Binder mutations against a histidinol-phosphate aminotransferase

The target is histidinol-phosphate aminotransferase from Sporomusaceae.

Target sequence: MLNIRLGLETLKPYSVEEIDWQIKLDANEEPRNLPPAVRAELMERISSLAFNRYPEINGLNLRRLISERFSQSFKNVLVGSGSNGILAALCFAYGGQGRSVVYPNPSFAMYGIYAKLSDSKGVAVEMEPDFSLSVDKILTAAEKEQAAVIILCNPNNPTGGIIPLADIEYIAANAKCLVVVDEAYYEFYGQSAVGLLPKYPRLAVTRTFSKAYCLAAARVGYMLASEEVIETVGKVLLPYNVNTTSLIAAETVWQMRDQFEPGIGETVSERKKLAAALEAIPGVEVFPSETNFLLIRVGDTAGWMKRLADQGIGVRDFNNAPGLSGCLRVTVGTPAENQAFLKAVAL

Starting minibinder sequence: GQMHDLLRKFSLKQSLEVMLAAAREEREEVARKLAKAGGPEAEKLRHQLGVLQFLEKIIEVFLEFVNAGGYQDDDGDEVEFIADFIDGLIAMLN

The predicted pose of the binder on its target:
């Protein structure tokens, strides 16, 4: 217990005037809660849960369920506290002083933080102006900086674009280190590096229940990799155990994953409609997306943010992020939320 | 934990600044106690000192990220990771 009293002496209350968005399009959350059948099954399983017992060691039942889907062993699956916990653990296990973590920029902002937390050098490799990945730049940086890990985000946050599987395979074939493909948005896209895993022992894929599967609150993720990679990362994951309630939620969702296809389909359909409507606005550039969000370049982000905020609509402002000047990221909401967004920006 | 509690009322930046000040004060207090301690008490205080030194460095890393405009306070996954990591380190002080 730390004494926080001294730090509070000069602090101005923040939360009273901060925005409780009426329409939240800023955090890439799905706009719908769990499908009714999934919710009913989860509640039944929770009602039967032995709360007085410790969870299964390392999420074994969830690992078995996932491994069956991929015709793999449970020894090829690791479960963690969201994909963030797994990605941080990868950097702890493979990184360290004198080593680097290579990742593209612009991409998920936390990759550089995972490198620093593990005492590794973070090496951000610039994407092309169209936000495509340069394979040669990634591999050159990895060789020059003695990379322990290359992290690829596919589809990419915040741009929404993809890395062709041929390019991922080329990196996996030519890298001298672990290559991790962060597939947090896979379910909106439908193409995966998982099929490459049998061929490349230093390839890993991470996924999450937080996005398409509507379990952001449970913070469950998993990794598919060789037994060696799973064992190595598993040595550093013990402090980040997933609680029993979150494991049961993830198991339930996994076994009932077909129940999410209508919601995923609506999000993809609404993304296409929203993109077309935004493309029709003069001066707006809409970047291709295979996710549940759109990156747009509007130039006047302050004006857009003000009009949206006046209508109680939250989106993510990337104007100050390197390579993203003039950009906003908009999560795809319900049809009504997307129409409210379009109306607000027209004002 | 204490970091999650701060985040209910304050921005991520403000919460990190408060936590950094608290960690520095406790490190100084633990260092003073260690100068007078021996045996098992000194071993406990050395552990706490090491955890507090690491906690200070980690909070500084998170502040560098925040100050560079890496995310906004309403980015739930990133904020939750930071809060869990800091609260985990605070728990190691016991």
């Amino acid at each position: 217990m730390l004494n926080i009293r001294l730090g509070l002496e000069t602090l101005k209350p923040y939360s009273v005037e901060e925005i409780d968005w009426q329409i939240k399009l800023d955090a890439n959350e799905e706009p719908r809660n769990l499908p009714p059948a999934v919710r009913a099954e989860l509640m039944e399983r929770i009602s039967s849960l032995a709360f007085n017992r410790y969870p299964e060691i390392n999420g074994l039942n969830l690992r078995r369920l996932i491994s069956e889907r991929f015709s793999q062993s449970f020894k090829n699956v690791l479960v963690g506290s969201g994909s963030n916990g797994i990605l941080a653990a990868l950097c702890f296990a493979y990184g360290g002083q004198g080593r680097s973590v290579v990742y593209p920029n612009p991409s998920f902002a936390m990759y550089g933080i995972y490198a620093k937390l593990s005492d590794s050098k973070g090496v951000a490799v610039e994407m092309e102006p169209d936000f495509s990945l340069s394979v040669d730049k990634i591999l050159t940086a990895a060789e020059k900086e003695q990379a322990a890990v290359i992290i690829l985000c596919n589809p990419n946050n915040p741009t929404g674009g993809i890395i062709p599987l041929a390019d991922i395979e080329y990196i996996a074939a030519n890298a001298k280190c672990l290559v991790v493909v962060d597939e947090a948005y896979y379910e909106f896209y439908g193409q995966s590096a998982v099929g490459l895993l049998p061929k490349y022992p230093r390839l890993a894929v991470t996924r999450t229940f937080s996005k398409a599967y509507c379990l952001a609150a449970a913070r469950v993720g998993y990794m598919l990799a060789s037994e060696e990679v799973i064992e190595t990362v598993g040595k550093v994951l013990l402090p980040y155990n997933v609680n029993t309630t979150s494991l049961i939620a993830a198991e339930t969702v996994w076994q009932m994953r077909d129940q999410f296809e209508p919601g995923i389909g609506e999000t993809v359909s609404e993304r296409k409609k929203l993109a077309a409507a935004l493309e029709a606005i003069p001066g707006v550039e809409v970047f291709p997306s295979e996710t549940n969000f759109l990156l747009i370049r509007v130039g006047d982000t302050a004006g857009w943010m003000k009009r949206l905020a006046d209508q109680g609509i939250g989106v993510r402002d990337f104007n100050n992020a390197p390579g993203l000047s003039g950009c906003l990221r908009v999560t795809v909401g319900t049809p009504a939320e997307n129409q409210a967004f379009l109306k607000a920006v027209a004002l | 934990g204490q970091m999650h509690d701060l985040l209910r009322k304050f921005s991520l930046k403000q919460s990190l600044e408060v936590m950094l000040a608290a960690a520095r004060e406790e490190r100084e207090e633990v260092a003073r106690k260690l100068a007078k301690a021996g045996g098992p008490e000194a071993e406990k205080l050395r552990h706490q000192l090491g955890v507090l030194q690491f906690l200070e460095k980690i909070i500084e890393v998170f502040l560098e990220f925040v100050n560079a405009g890496g995310y906004q306070d309403d980015d739930g996954d990133e904020v939750e990771f930071i809060a869990d990591f800091i609260d985990g380190l605070i728990a190691m002080l016991n």

Every structure and effect described here comes from a computational model of the interface, and none has been measured.

The first candidate carries the binder mutation E78I and is predicted to outperform the starting design. Position 78, in binder helix 4, rests against target F108 and M110 both before and after the change. These neighbours are nonpolar, so isoleucine probably suits them better than glutamate, whose charge is costly to shield from water. This candidate becomes the running best.

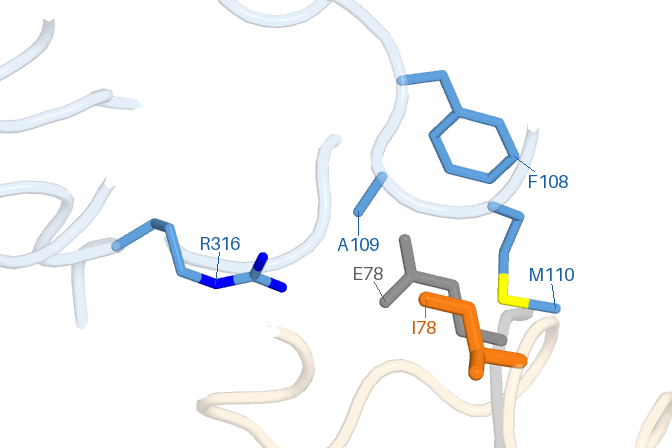
E78I near target F108, M110 and R316, with the old side chain in gray, the new one in orange and target residues in blue. Each close-up shows one of several predicted models, with close polar atoms joined by dashes; the description keeps to bonds found in a majority of the models.

When F54Y is introduced, the modelled complex is tighter. In binder helix 3, phenylalanine only grazes target F92 and L117. Tyrosine settles against F92 and forms a hydrogen bond to the backbone of L117. The likely benefit is that the added hydroxyl finds a polar partner while the ring remains available for packing. F54Y is carried forward.

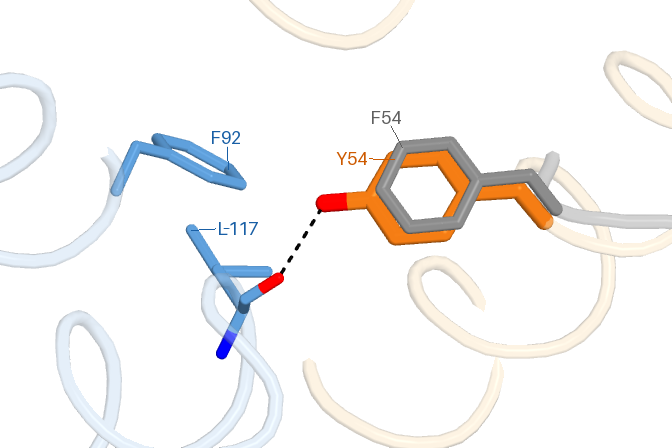
F54Y beside target F92 and L117.

If V61I is applied, predicted binding stays about flat. Valine in binder helix 3 touches target I113 and K116, whereas isoleucine touches only K116. The extra carbon finds no new partner, and the running best keeps valine.

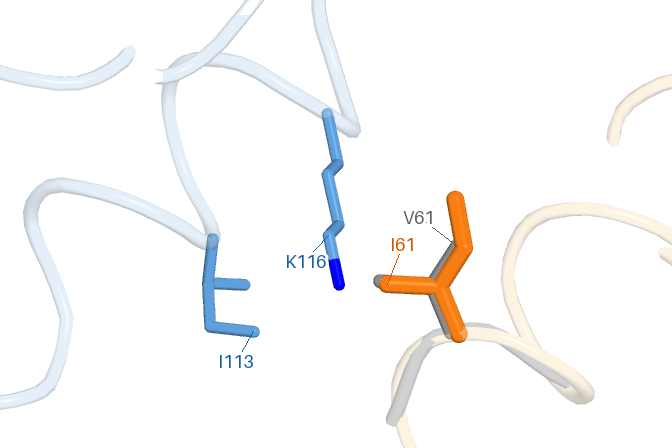
V61I with target I113 and K116.

The set G70E+Y71I+D74S is computed to outperform the running best. All three positions lie in the binder loop between helices 3 and 4. Where glycine made only glancing contact, E70 hydrogen-bonds through its backbone to target R316 and leans on target P322. Y71 had no steady partner, but I71 reaches target I113. S74 sits against target D26, and removing a negative charge near that aspartate may ease repulsion. Nearby, binder F65 shifts from target A109 and M110 toward G112 and K116. The credit cannot be divided among the three mutations, and all are kept.

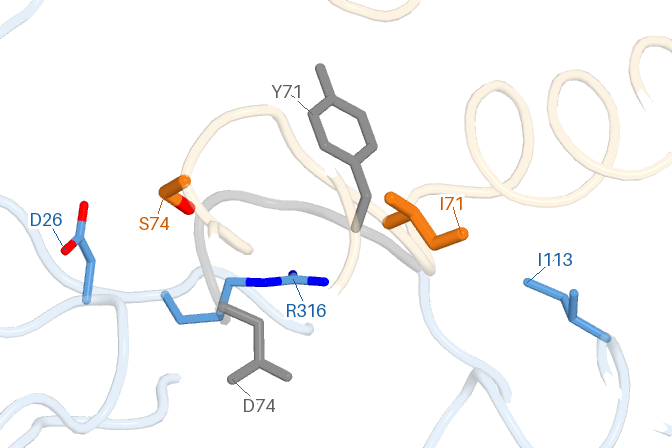
D74S and Y71I with target D26, I113 and R316, the old binder overlaid on the new pose.

With V61I+E70Q introduced, the predicted complex is about as tight as before. Binder position 61 still touches target K116, and Q70 retains both the backbone hydrogen bond to target R316 and the contact with P322. This suggests that position 70 does not need a negative charge, which makes sense for a bond made by the main chain. Neither mutation is kept.

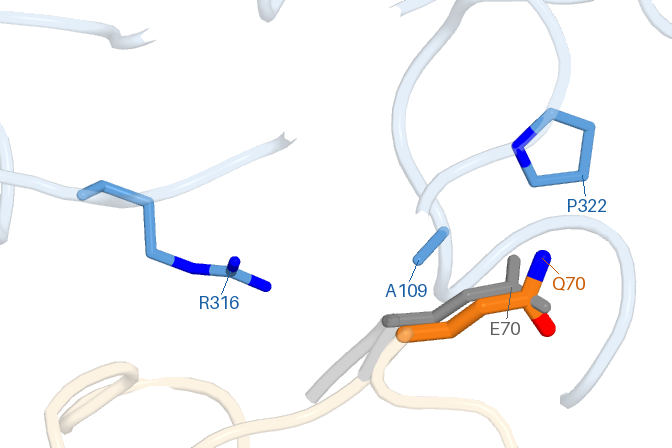
E70Q near target A109, R316 and P322.

If I58R+E70D is applied, binding is expected to drop sharply. In binder helix 3, R58 keeps isoleucine's contact with target L117 and adds a salt bridge to target D119, but binder K57 loses its own bridge to that residue. The shorter D70 retains the backbone bond to target R316 and loses P322. One salt bridge has thus merely replaced another, and a charge now lies beside a leucine. Either that charge or the lost loop packing could be responsible. The running best is unchanged.

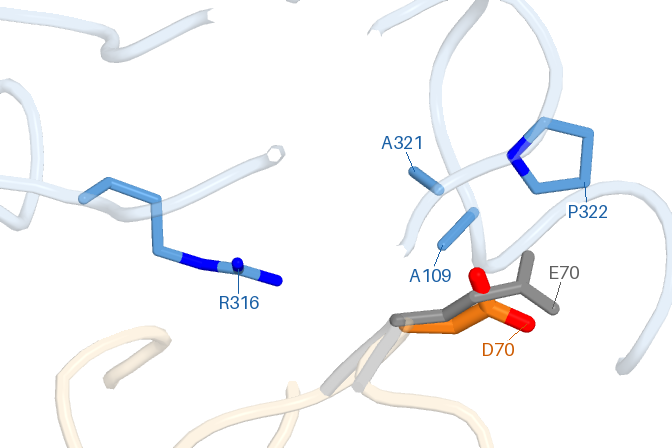
E70D with target R316, A321 and P322.

V61I, now tested alone alongside the remodelled loop, is predicted to roughly match the running best. Either side chain touches target K116. Elsewhere, binder D77 gains a salt bridge to target K211 and binder F65 loses target G112, with no clear net effect. Valine stays.

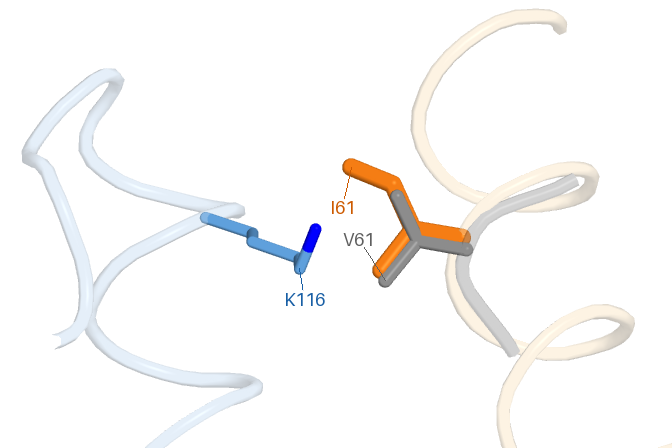
V61I next to target K116.

When S74Y is introduced, the modelled complex is weaker. Tyrosine maintains this loop position's contact with target D26 and adds one with target R316, while binder F65 loses target G112. That loss also occurs in the previous candidate without harm, so the contacts do not explain the result well. A bulky ring may simply be harder for the loop to accommodate. Serine is retained.

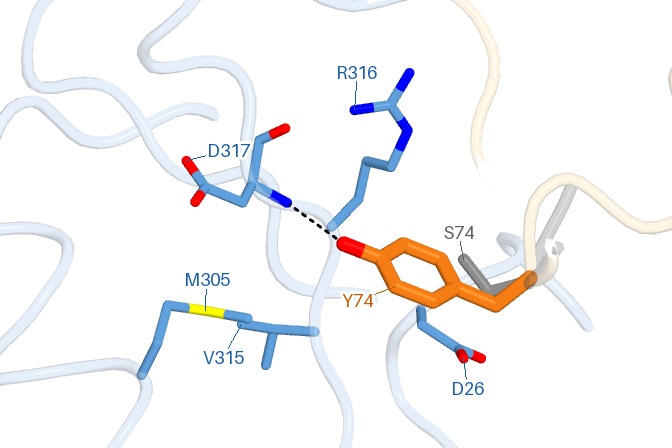
S74Y among target D26, V315, R316 and D317.

If V61I+F65Y is applied, predicted binding goes up. Both positions belong to binder helix 3. I61 touches target K116 as valine did, and Y65 keeps target I113 and K116 while giving up G112. Since V61I alone is neutral on this same running best, the gain probably comes from F65Y, by itself or together with I61. A hydroxyl may suit the partly polar surroundings of a lysine, though no new hydrogen bond appears to account for the gain. Both mutations join the running best.

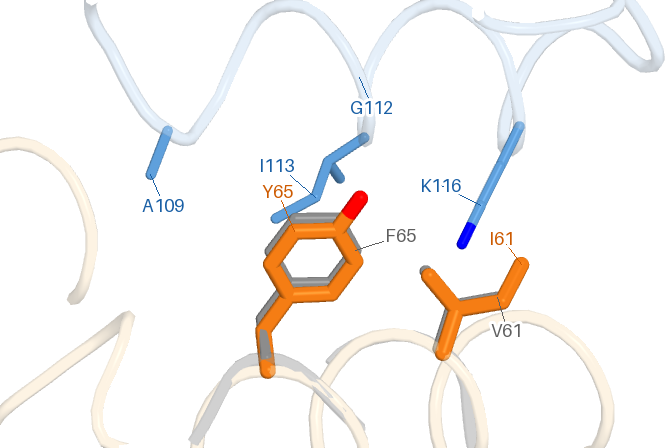
F65Y and V61I with target A109, G112, I113 and K116.

The pair I58A+I71V is computed to outperform the running best. Both side chains shrink: A58 now only brushes target L117, and V71 has just a light touch on target I113, A109 and R316. Meanwhile binder I61 gains target L117 and binder Y65 gains target G112. Trimming these side chains may let helix 3 seat itself more closely, although neither mutation is tested alone. Both are carried forward.

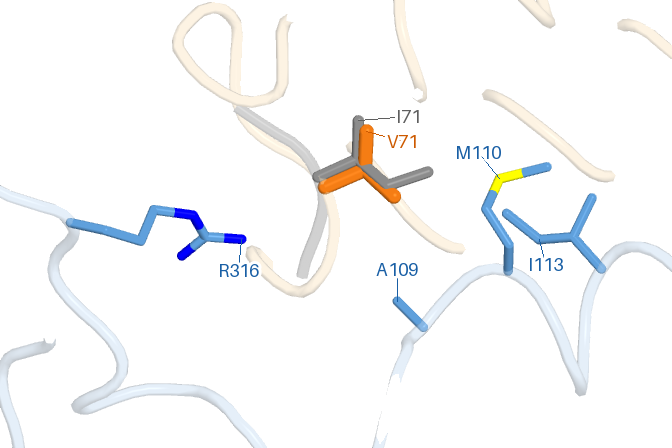
I71V near target A109, M110, I113 and R316.

When M19W+G69L+F81V is introduced, the predicted complex is much weaker. In binder helix 2, W19 adds target L2 to the contact methionine made with I4, while binder Q2 loses its hold on target M1 and L2. Loop position 69 hardly meets the target as either glycine or leucine. In helix 4, F81 spans target N84, A88, M110, Y114 and L117, and valine falls short of A88 and L117. An underfilled hydrophobic patch is a plausible cause, but the disturbance at the target's N-terminus or the loss of a flexible glycine may contribute. None of the three is kept.

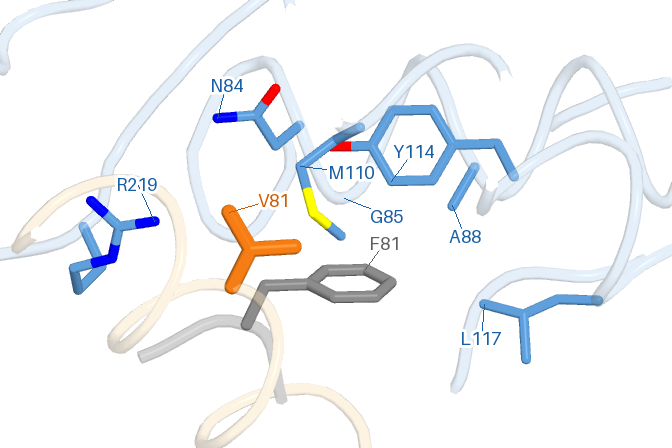
F81V with target N84, A88, M110, Y114 and L117.

If Q72Y+D77I is applied, binding is expected to go down. In the binder loop, Y72 lies against target R316 and D317 and still bonds to the D317 backbone, but it lacks glutamine's hydrogen bond to R316. In helix 4, I77 gives up aspartate's salt bridge to target K211 and its backbone hydrogen bond to target N84. The added packing apparently cannot repay these polar losses, though each mutation's share is unknown. The running best stands.

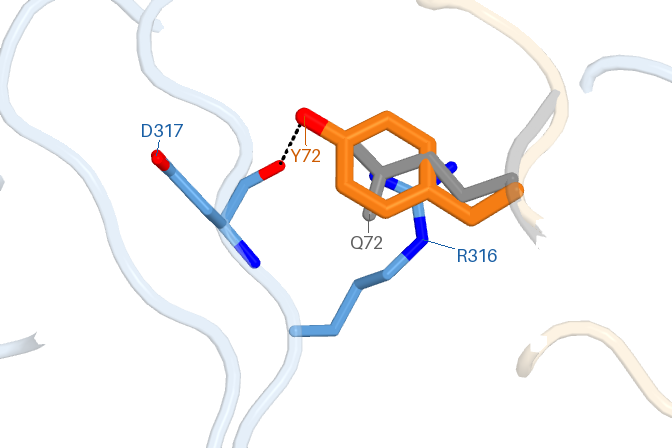
Q72Y beside target R316 and D317.

The pair S11W+F81M is predicted to underperform the running best. In the binder's first loop, W11 keeps serine's contact with target Y14 and extends to E18 and I19, and the backbones of binder L7 and R8 gain hydrogen bonds to Y14. M81, however, holds only target N84 and Y114, losing A88, M110 and L117. Both candidates that replace F81 lose contacts there and fare worse, which suggests that the ring matters, although neither isolates it. These mutations are dropped.

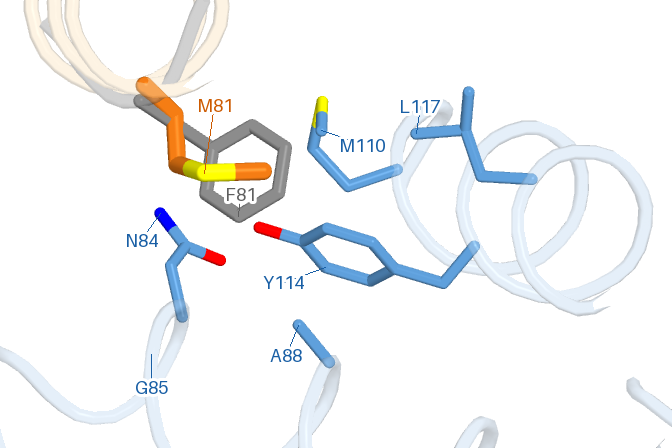
F81M among target N84, A88, M110, Y114 and L117.

The best design overall is the candidate that adds I58A+I71V, and its predicted binding is far better than that of the start, with a confidently modelled interface. Relative to the start, it carries F54Y+I58A+V61I+F65Y+G70E+Y71V+D74S+E78I.

Final sequence: GQMHDLLRKFSLKQSLEVMLAAAREEREEVARKLAKAGGPEAEKLRHQLGVLQYLEKAIEIFLEYVNAGEVQDSDGDIVEFIADFIDGLIAMLN

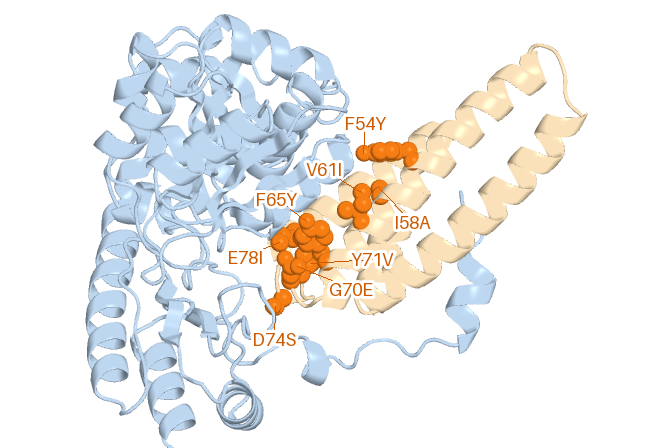
The whole final complex, with the target in pale blue, the binder in pale orange and side chains that differ from the start as orange spheres.

Against this target, the predictions favor a nonpolar centre with polar contacts around it. On binder helix 4, that means isoleucine at 78 against target F108 and M110, and probably phenylalanine at 81 across target A88, M110, Y114 and L117. On helix 3, they favor tyrosine at 54 to bond with the target L117 backbone, and tyrosine at 65, with an aliphatic residue at 61, along target I113 and K116. Small nonpolar residues at binder 58 and 71 do well as a pair.

Around that centre, the favored binder has glutamate or glutamine at 70 to reach target P322, serine at 74 beside target D26, Q72 bonded to target R316, and D77 paired with target K211. The predictions argue against a charge at 78 as in the start and against tyrosine at 74. With less certainty, because the mutations come in groups, they also disfavor arginine at 58 with aspartate at 70, replacing the polar pair at 72 and 77, and removing the ring at 81.